# Mutating a minibinder against an electron transfer flavoprotein domain

The target was an electron transfer flavoprotein alpha/beta-subunit N-terminal domain-containing protein from Pseudomonadota, possibly just one domain of it. The site was a largely hydrophobic surface formed by a helix and the neighbouring C-terminal strand.

Target sequence: MKKQILVIAKCNKVEALRVGVGLTLLNDAVQIDVLGGIEDSPEIREQLEVVDFAEIPYALLDESASAYSRLAADVLRADVVYVI

Starting binder, 93 residues: SNFIENAEMSEEVEEGLKEAFGEAVEETGIDKDEVKEIILEIRRKTIFVNSSEEVVDEVVEYYKKKVDEVESDKKSKQEVLAFFLYVLFKYLN

A model of the two together, with the target as the first chain:
Amino acid sequence: MKKQILVIAKCNKVEALRVGVGLTLLNDAVQIDVLGGIEDSPEIREQLEVVDFAEIPYALLDESASAYSRLAADVLRADVVYVI
Amino acid sequence: SNFIENAEMSEEVEEGLKEAFGEAVEETGIDKDEVKEIILEIRRKTIFVNSSEEVVDEVVEYYKKKVDEVESDKKSKQEVLAFFLYVLFKYLN
Repeated sequence: MKKQILVIAKCNKVEALRVGVGLTLLNDAVQIDVLGGIEDSPEIREQLEVVDFAEIPYALLDESASAYSRLAADVLRADVVYVI
Repeated sequence: SNFIENAEMSEEVEEGLKEAFGEAVEETGIDKDEVKEIILEIRRKTIFVNSSEEVVDEVVEYYKKKVDEVESDKKSKQEVLAFFLYVLFKYLN
């Protein structure tokens, strides 16, 4: 049974992106929601390239009310949520 | 440790909690018991990799107590969850 997995990138965004890629390789449906800004670093650029290549959907959410509403919708749809 | 007594839970955070919770509860499609069940379901399906389980549980219990203190009896699931997540992630900051 294919699970719907949400990865919320809050504290360690490089780790969150890496986990999201890994979970997709295990044949689960993954959505990545990034809260707050994302740093421009070689590690982030490398992971985003992998995410883009794997066609993993991700959202860059600020911390506005509408962003939290979107995040809530994503959480409600998910079977498992990782907060990283 | 007590979430409210933590120095990182400043007066600003407490004010934000009260404001966010009040607004969420006043617009409702679900009752207080359903709110609590949704929060517990979310807690069960969520893995916090970089945060202590005790801190998360303290926030959950605090939120459940605040739900009991509100007179309004219905909210949409998404609105309730959005404000809970706002509260939680402000603390985990």

All structures and changes in binding described here came from computation, and none was measured.

In the starting model, binder residues 45 to 49 ran alongside the target's last strand, making backbone hydrogen bonds with its V81 and V83. The binder's fourth helix lay against target Y68, L71, A72, V75 and L76, and binder F89 reached toward target I8 and L35. Each variant was made from the best design so far, the parent sequence.

1. The first variant combined A20V and A24R, in the first helix and without steady target contacts, with Q78L, where the glutamine had hydrogen-bonded to target S69 and touched A73. Introduced into the binder, these mutations improved the predicted affinity, and all were carried forward. L78 gave up the hydrogen bonds and lay against target A72 and A73, while binder F89 also reached target K10. Leucine plausibly suited those alanine methyl groups, although its contribution was not isolated.

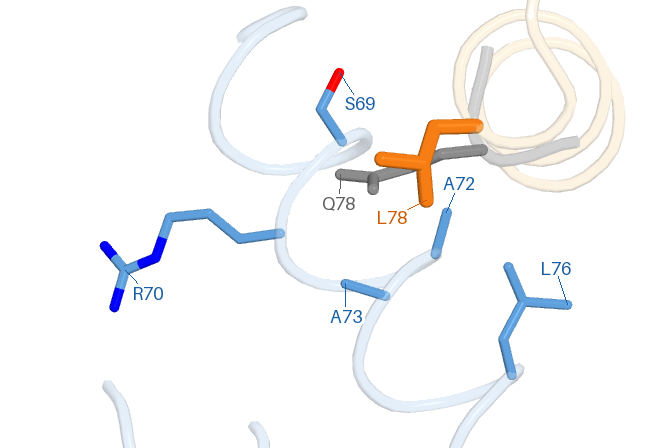
Q78L, with the old side chain in gray, the new one in orange, and target S69, R70, A72, A73 and L76 in blue. Each close-up shows one of several predicted models, with close polar atoms joined by dashes; the description keeps to bonds found in a majority of the models.

2. L78V, L81M and A82P all fell in the fourth helix, where L78 had touched target A72 and A73, L81 target A72, V75 and L76, and A82 target Y68. When it came to this set, predicted binding got much worse. No reliable complex emerged. Proline lacks the amide hydrogen a helix needs, making A82P the natural suspect.

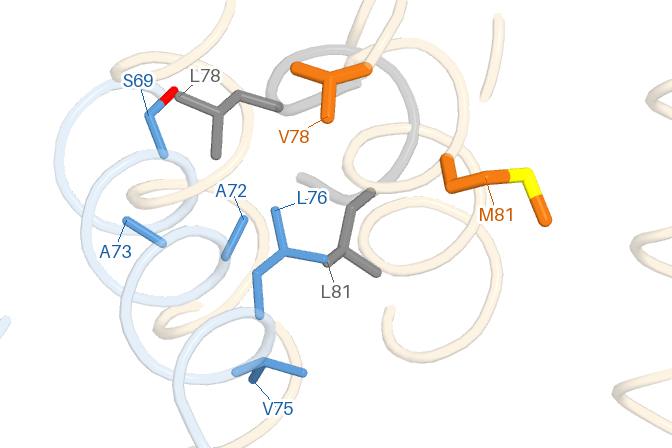
L78V and L81M laid onto the earlier pose, beside target A72, A73, V75 and L76.

3. F48M and A82T changed residues resting on target V83 and Y68, respectively, while F89V replaced a ring surrounded by target I8, K10, L35, Y68, L71 and V83. The variant showed sharply reduced binding in the prediction and could not be placed with confidence. Valine was probably too short to fill that pocket, though the other mutations may have contributed.

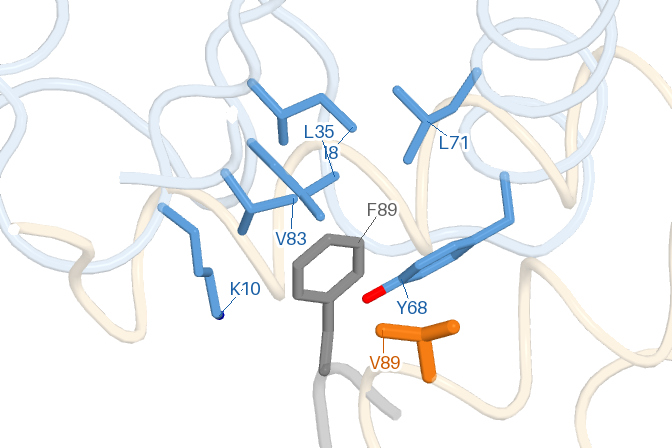
F89V superimposed on the earlier pose, among target I8, K10, L35, Y68, L71 and V83.

4. F89M altered the same pocket residue, alongside V35L at a second-helix position with no regular target partner. The pair left the binder's modelled hold about as it was, and the parent sequence was retained. M89 kept the ring's contacts except target L71, and binder L85 took over from L81 against target V75. A long, flexible hydrophobic side chain could apparently stand in for the ring here.

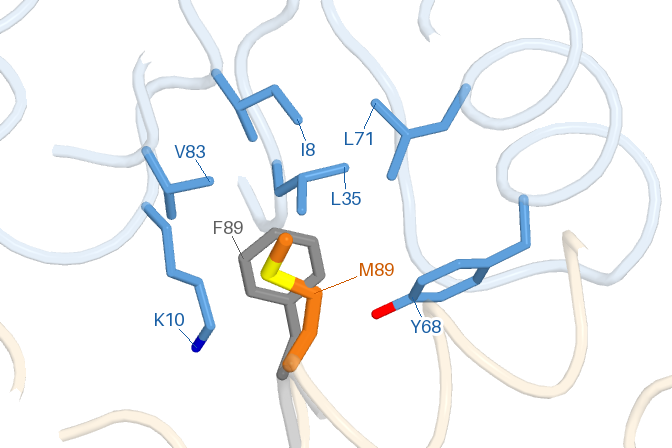
F89M with target I8, K10, L35, Y68, L71 and V83.

5. T46Y replaced a strand residue lying on target V81, and N50E a loop residue hydrogen-bonded to target E15. Predicted engagement of the target waned steeply, leaving no dependable structure to inspect. Tyrosine may have crowded the paired strands, or the new glutamate may have been repelled by target E15.

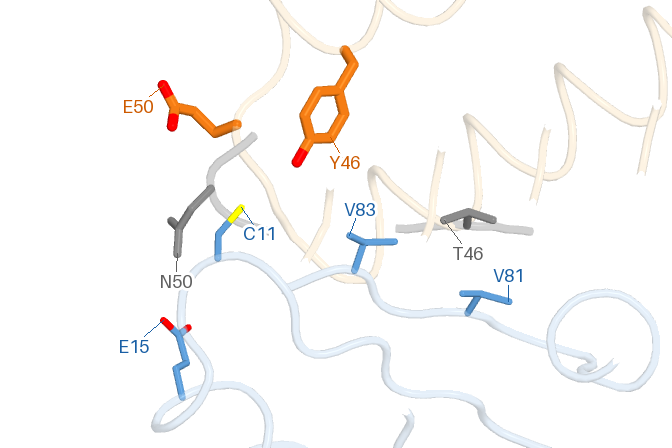
T46Y and N50E laid onto the earlier pose, near target C11, E15, V81 and V83.

6. K45F, I47T and A82G came next. K45, ending the second helix, had hydrogen-bonded to the backbone of target V75, A78 and V81; I47 had paired with target V81 and V83 and touched Y82; binder A82 had met target Y68. Once introduced, the mutations severely compromised the computed affinity, and the binding mode became uncertain. Phenylalanine cannot supply lysine's side-chain hydrogen bonds, threonine offers less nonpolar surface, and glycine destabilizes helices, so any could have mattered.

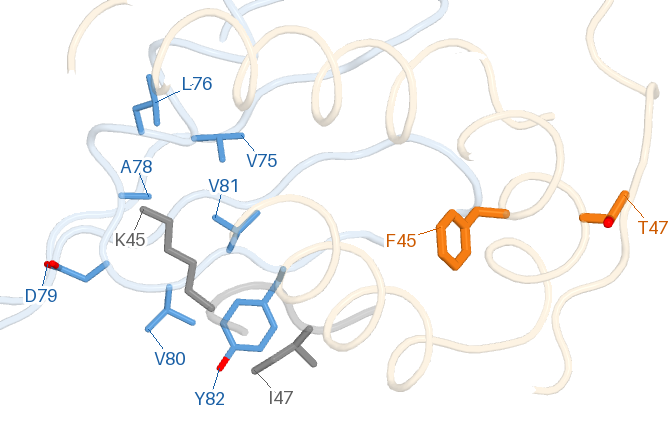
K45F and I47T overlaid on the earlier pose, with target V75, A78, V81 and Y82.

7. L78P, A82K and F89Y changed fourth-helix residues facing, respectively, target A72 and A73, target Y68, and the pocket around target I8. With this combination, expected binding got far worse, and no convincing pose was found. Plausible causes included a proline in the helix, a long charged side chain in an alanine's space, and a hydroxyl in a mostly nonpolar pocket.

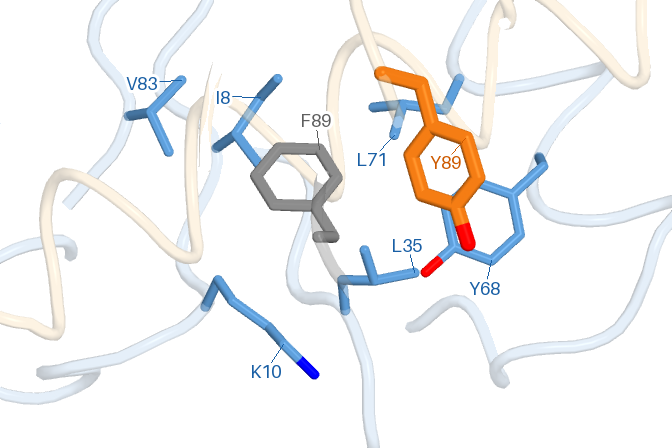
F89Y laid onto the earlier pose, among target I8, K10, L35, Y68, L71 and V83.

8. R24K, at a position without a steady contact, accompanied T46V, over target V81, and L85F, where leucine had touched target Y68, L71 and A72. The variant showed greatly reduced predicted binding. V46 still met target V81, and F85 traded target A72 for V75, while binder I42 and F89 lost target V75 and L71, respectively. The larger ring may have displaced its neighbours in this pose, but losing the threonine hydroxyl could also have been responsible.

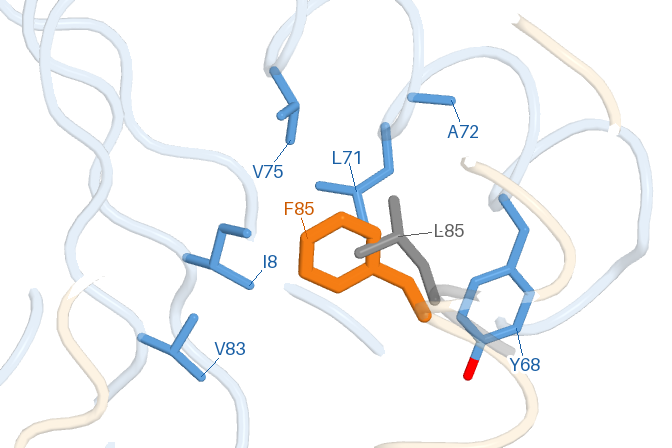
L85F beside target Y68, L71, A72 and V75.

9. E19K reversed the charge of a first-helix residue that grazed target A65, and I38L changed a second-helix residue with no consistent contact. Together they left the predicted hold tighter than that of the parent sequence, and both were kept. K19 made no lasting contact, and L38 only brushed target L76. These contacts did not explain the gain.

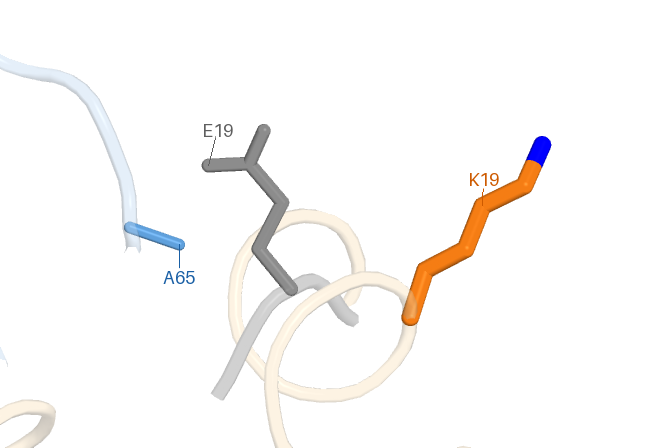
E19K with target A65.

10. F48M, L81N and L85I replaced the ring on target V83 and the leucines that between them covered target Y68, L71, A72, V75 and L76. Modelled engagement fell away markedly, with no trustworthy pose. Polar asparagine was probably a poor match for this hydrophobic face, and beta-branched isoleucine is less comfortable in a helix than leucine.

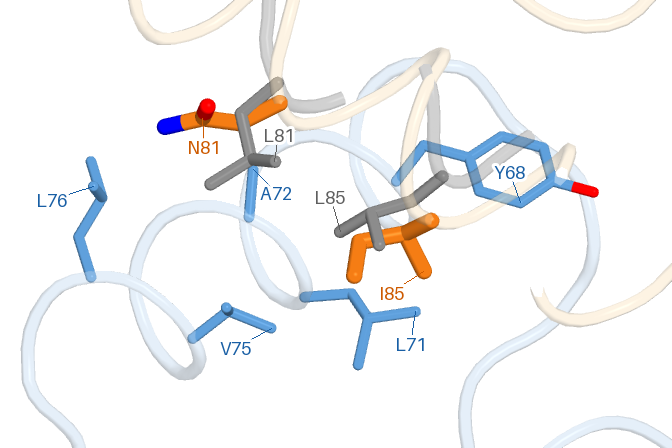
L85I and L81N with target Y68, L71, A72, V75 and L76.

11. K45A removed the side chain that reached the backbone of target V75 and A78, while F89M replaced the ring against target I8, K10, L35, L71 and V83. Put into the binder, the pair gave a badly compromised predicted affinity and no well-defined complex. Because F89M had been tolerated in variant 4, losing the lysine was the likelier cause, although the parent sequence had since changed.

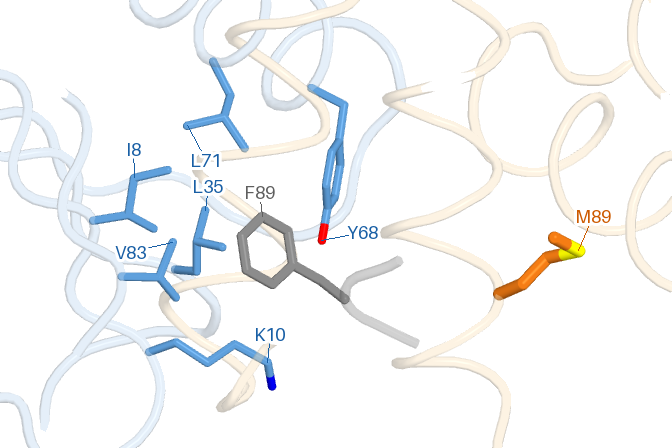
F89M superimposed on the earlier pose, with target I8, K10, L35, Y68, L71 and V83.

12. F21D changed a first-helix residue with no stable target contact, K45R the lysine bonded to target V75 and A78, and F89V the pocket ring. As for binding, the prediction got much worse. R45 kept hydrogen bonds to target A78 and V81 but lost V75, and binder V89 reached only target K10 and L35. Other fourth-helix contacts with target Y68, A72 and L76 also went. An underfilled pocket seemed likely, and aspartate at 21 may also have disturbed the binder's own packing.

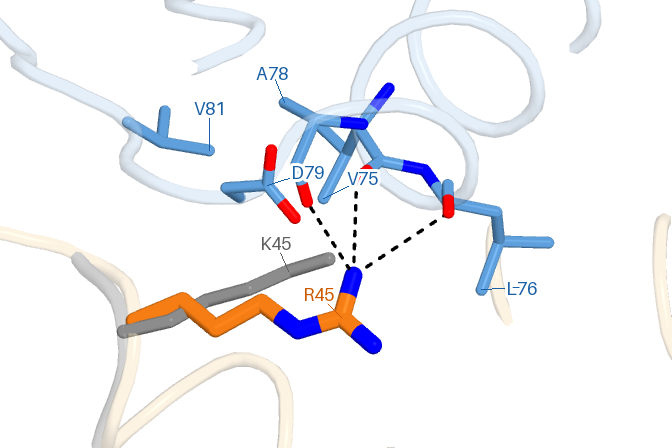
K45R beside target V75, L76, A78, D79 and V81.

13. L78Y and L81Q replaced leucines spanning target S69, A72, A73, V75 and L76, and Y86I replaced a ring lying against target Y68. This variant showed much weaker computed binding, and its position on the target was unresolved. Extra bulk at 78, polarity at 81 or the loss of aromatic packing at 86 could each have spoiled the fit between the helices.

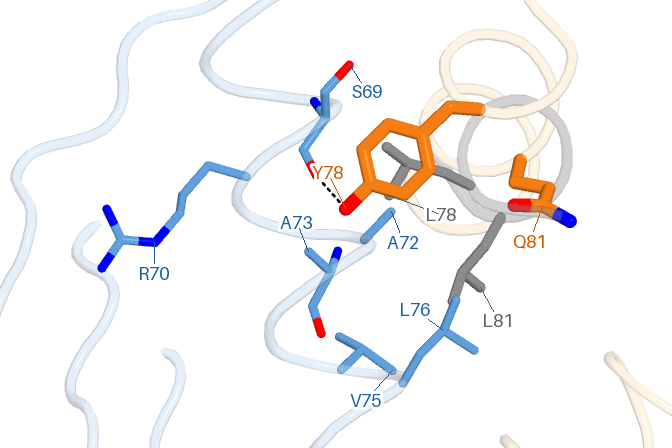
L78Y and L81Q with target S69, A72, A73, V75 and L76.

14. T46I and F48L changed the strand side chains resting on target V81 and V83, respectively. They left the modelled hold far looser. I46 only skimmed those valines, whereas L48 stayed on target V83. Binder K45 stopped packing against target V75 but gained a hydrogen bond to the backbone of target L76, and binder I47 picked up target V80. These modest shifts hardly explained so large a loss, though variants 5 and 8 also cast suspicion on replacing T46.

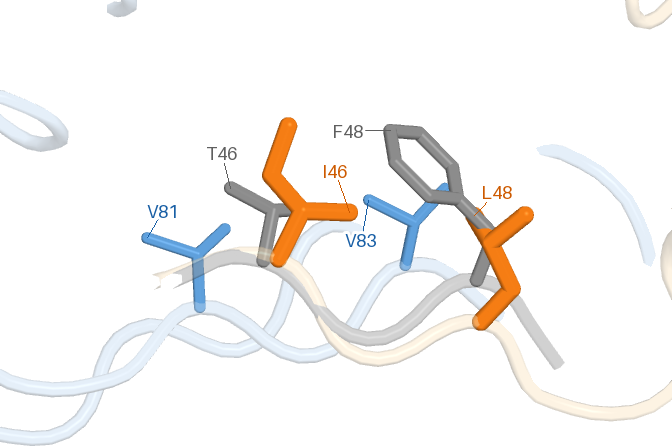
T46I and F48L with target V81 and V83.

15. V13I and K64I, in the first and third helices, changed residues without steady target contacts, while K77L replaced a fourth-helix lysine lying against target L76. Predicted engagement intensified greatly, and this variant became the parent sequence. The pose shifted, with I13 settling against target A65 and Y68. Binder L17 now met target Y68, and binder V20 and the backbone of G16 met target S69. Meanwhile binder L78 left target A72 and A73, and binder L81 left target A72. Neither I64 nor L77 held a contact. Recruiting the first helix probably drove the gain, but no single mutation could be credited.

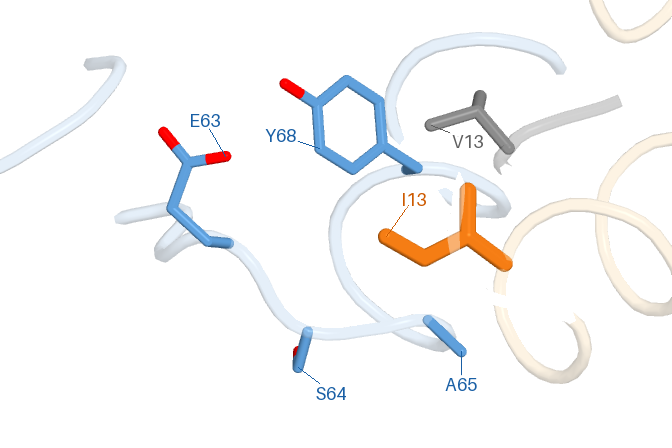
V13I with the old binder laid onto the new pose, near target E63, S64, A65 and Y68.

16. E12D, F48H and L85F altered residues that, respectively, grazed target A65, covered target V83 and touched target A72. Introduced together, they roughly conserved the predicted affinity and were not adopted. D12 and H48 kept the old contacts, and F85 added target L71 and V75. Binder K90 gained target Y68, while binder I42 and F89 again lost target V75 and L71. Those same losses had occurred in variant 8, so either the shifted pose accommodated F85 better or the other mutations had caused that earlier decline.

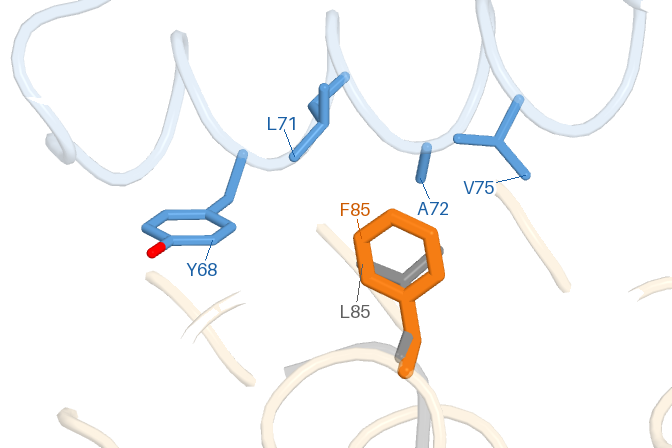
L85F with target Y68, L71, A72 and V75.

17. L17M changed a contact with target Y68, while I47Y and V49Q changed residues paired with the target strand, their side chains against its Y82, V83 and I84. When it came to these mutations, predicted binding stayed about where it was, and the parent sequence stood. M17 added target A72, Y47 added target V80, and Q49 hydrogen-bonded to target E15. The backbone pairing survived, which probably explained the tolerance, but the extra contacts brought no clear benefit.

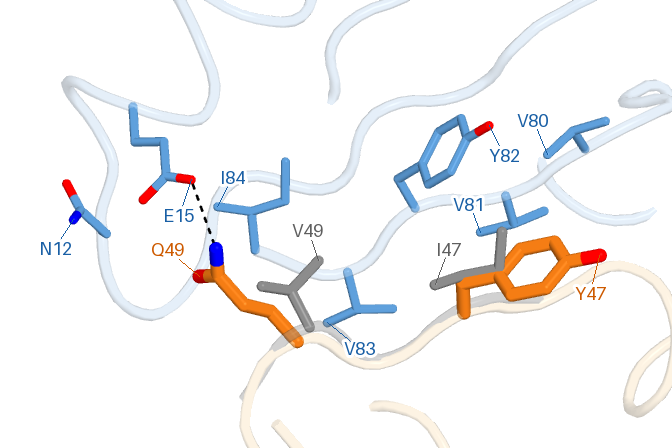
I47Y and V49Q beside target E15, V80, V81, Y82, V83 and I84.

The best design overall was variant 15, predicted to bind far better than the starting binder, with a confidently modelled interface. It carried V13I, E19K, A20V, A24R, I38L, K64I, K77L and Q78L.

Final sequence: SNFIENAEMSEEIEEGLKKVFGERVEETGIDKDEVKELILEIRRKTIFVNSSEEVVDEVVEYYIKKVDEVESDKKSLLEVLAFFLYVLFKYLN

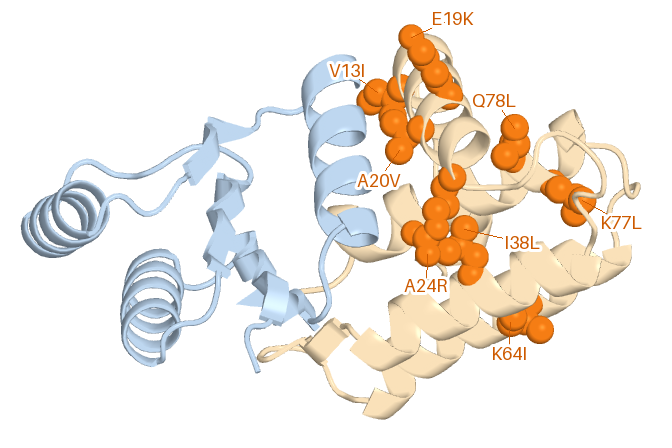
The whole final complex, with the target in pale blue, the binder in pale orange and the side chains that differ from the start as orange spheres.

Taken together, the predictions favored a binder that paired with the target's last strand and covered the adjacent helix. Binder positions 45, 47 and 49 supplied the backbone hydrogen bonds to target V81 and V83. Lysine at 45, reaching the backbone at the end of the target helix, and threonine at 46 looked worth preserving: every variant replacing either fared much worse, though always with other mutations present. Positions 47 to 49 were more forgiving in the final pose, accepting tyrosine, histidine and glutamine, respectively.

Over the target helix, the models favored mostly nonpolar side chains: binder I13, L17 and Y86 around target Y68, binder V20 and L85 on target A72, and binder F21, helped by R24, on target L76. Position 89 was best served by a large hydrophobic residue near target I8 and V83, with phenylalanine retained and methionine tolerated once. The predictions argued against valine or tyrosine there, proline in the fourth helix, polar residues at 21 or 81, and replacement of A82, although each of these was tested only in combination with other mutations.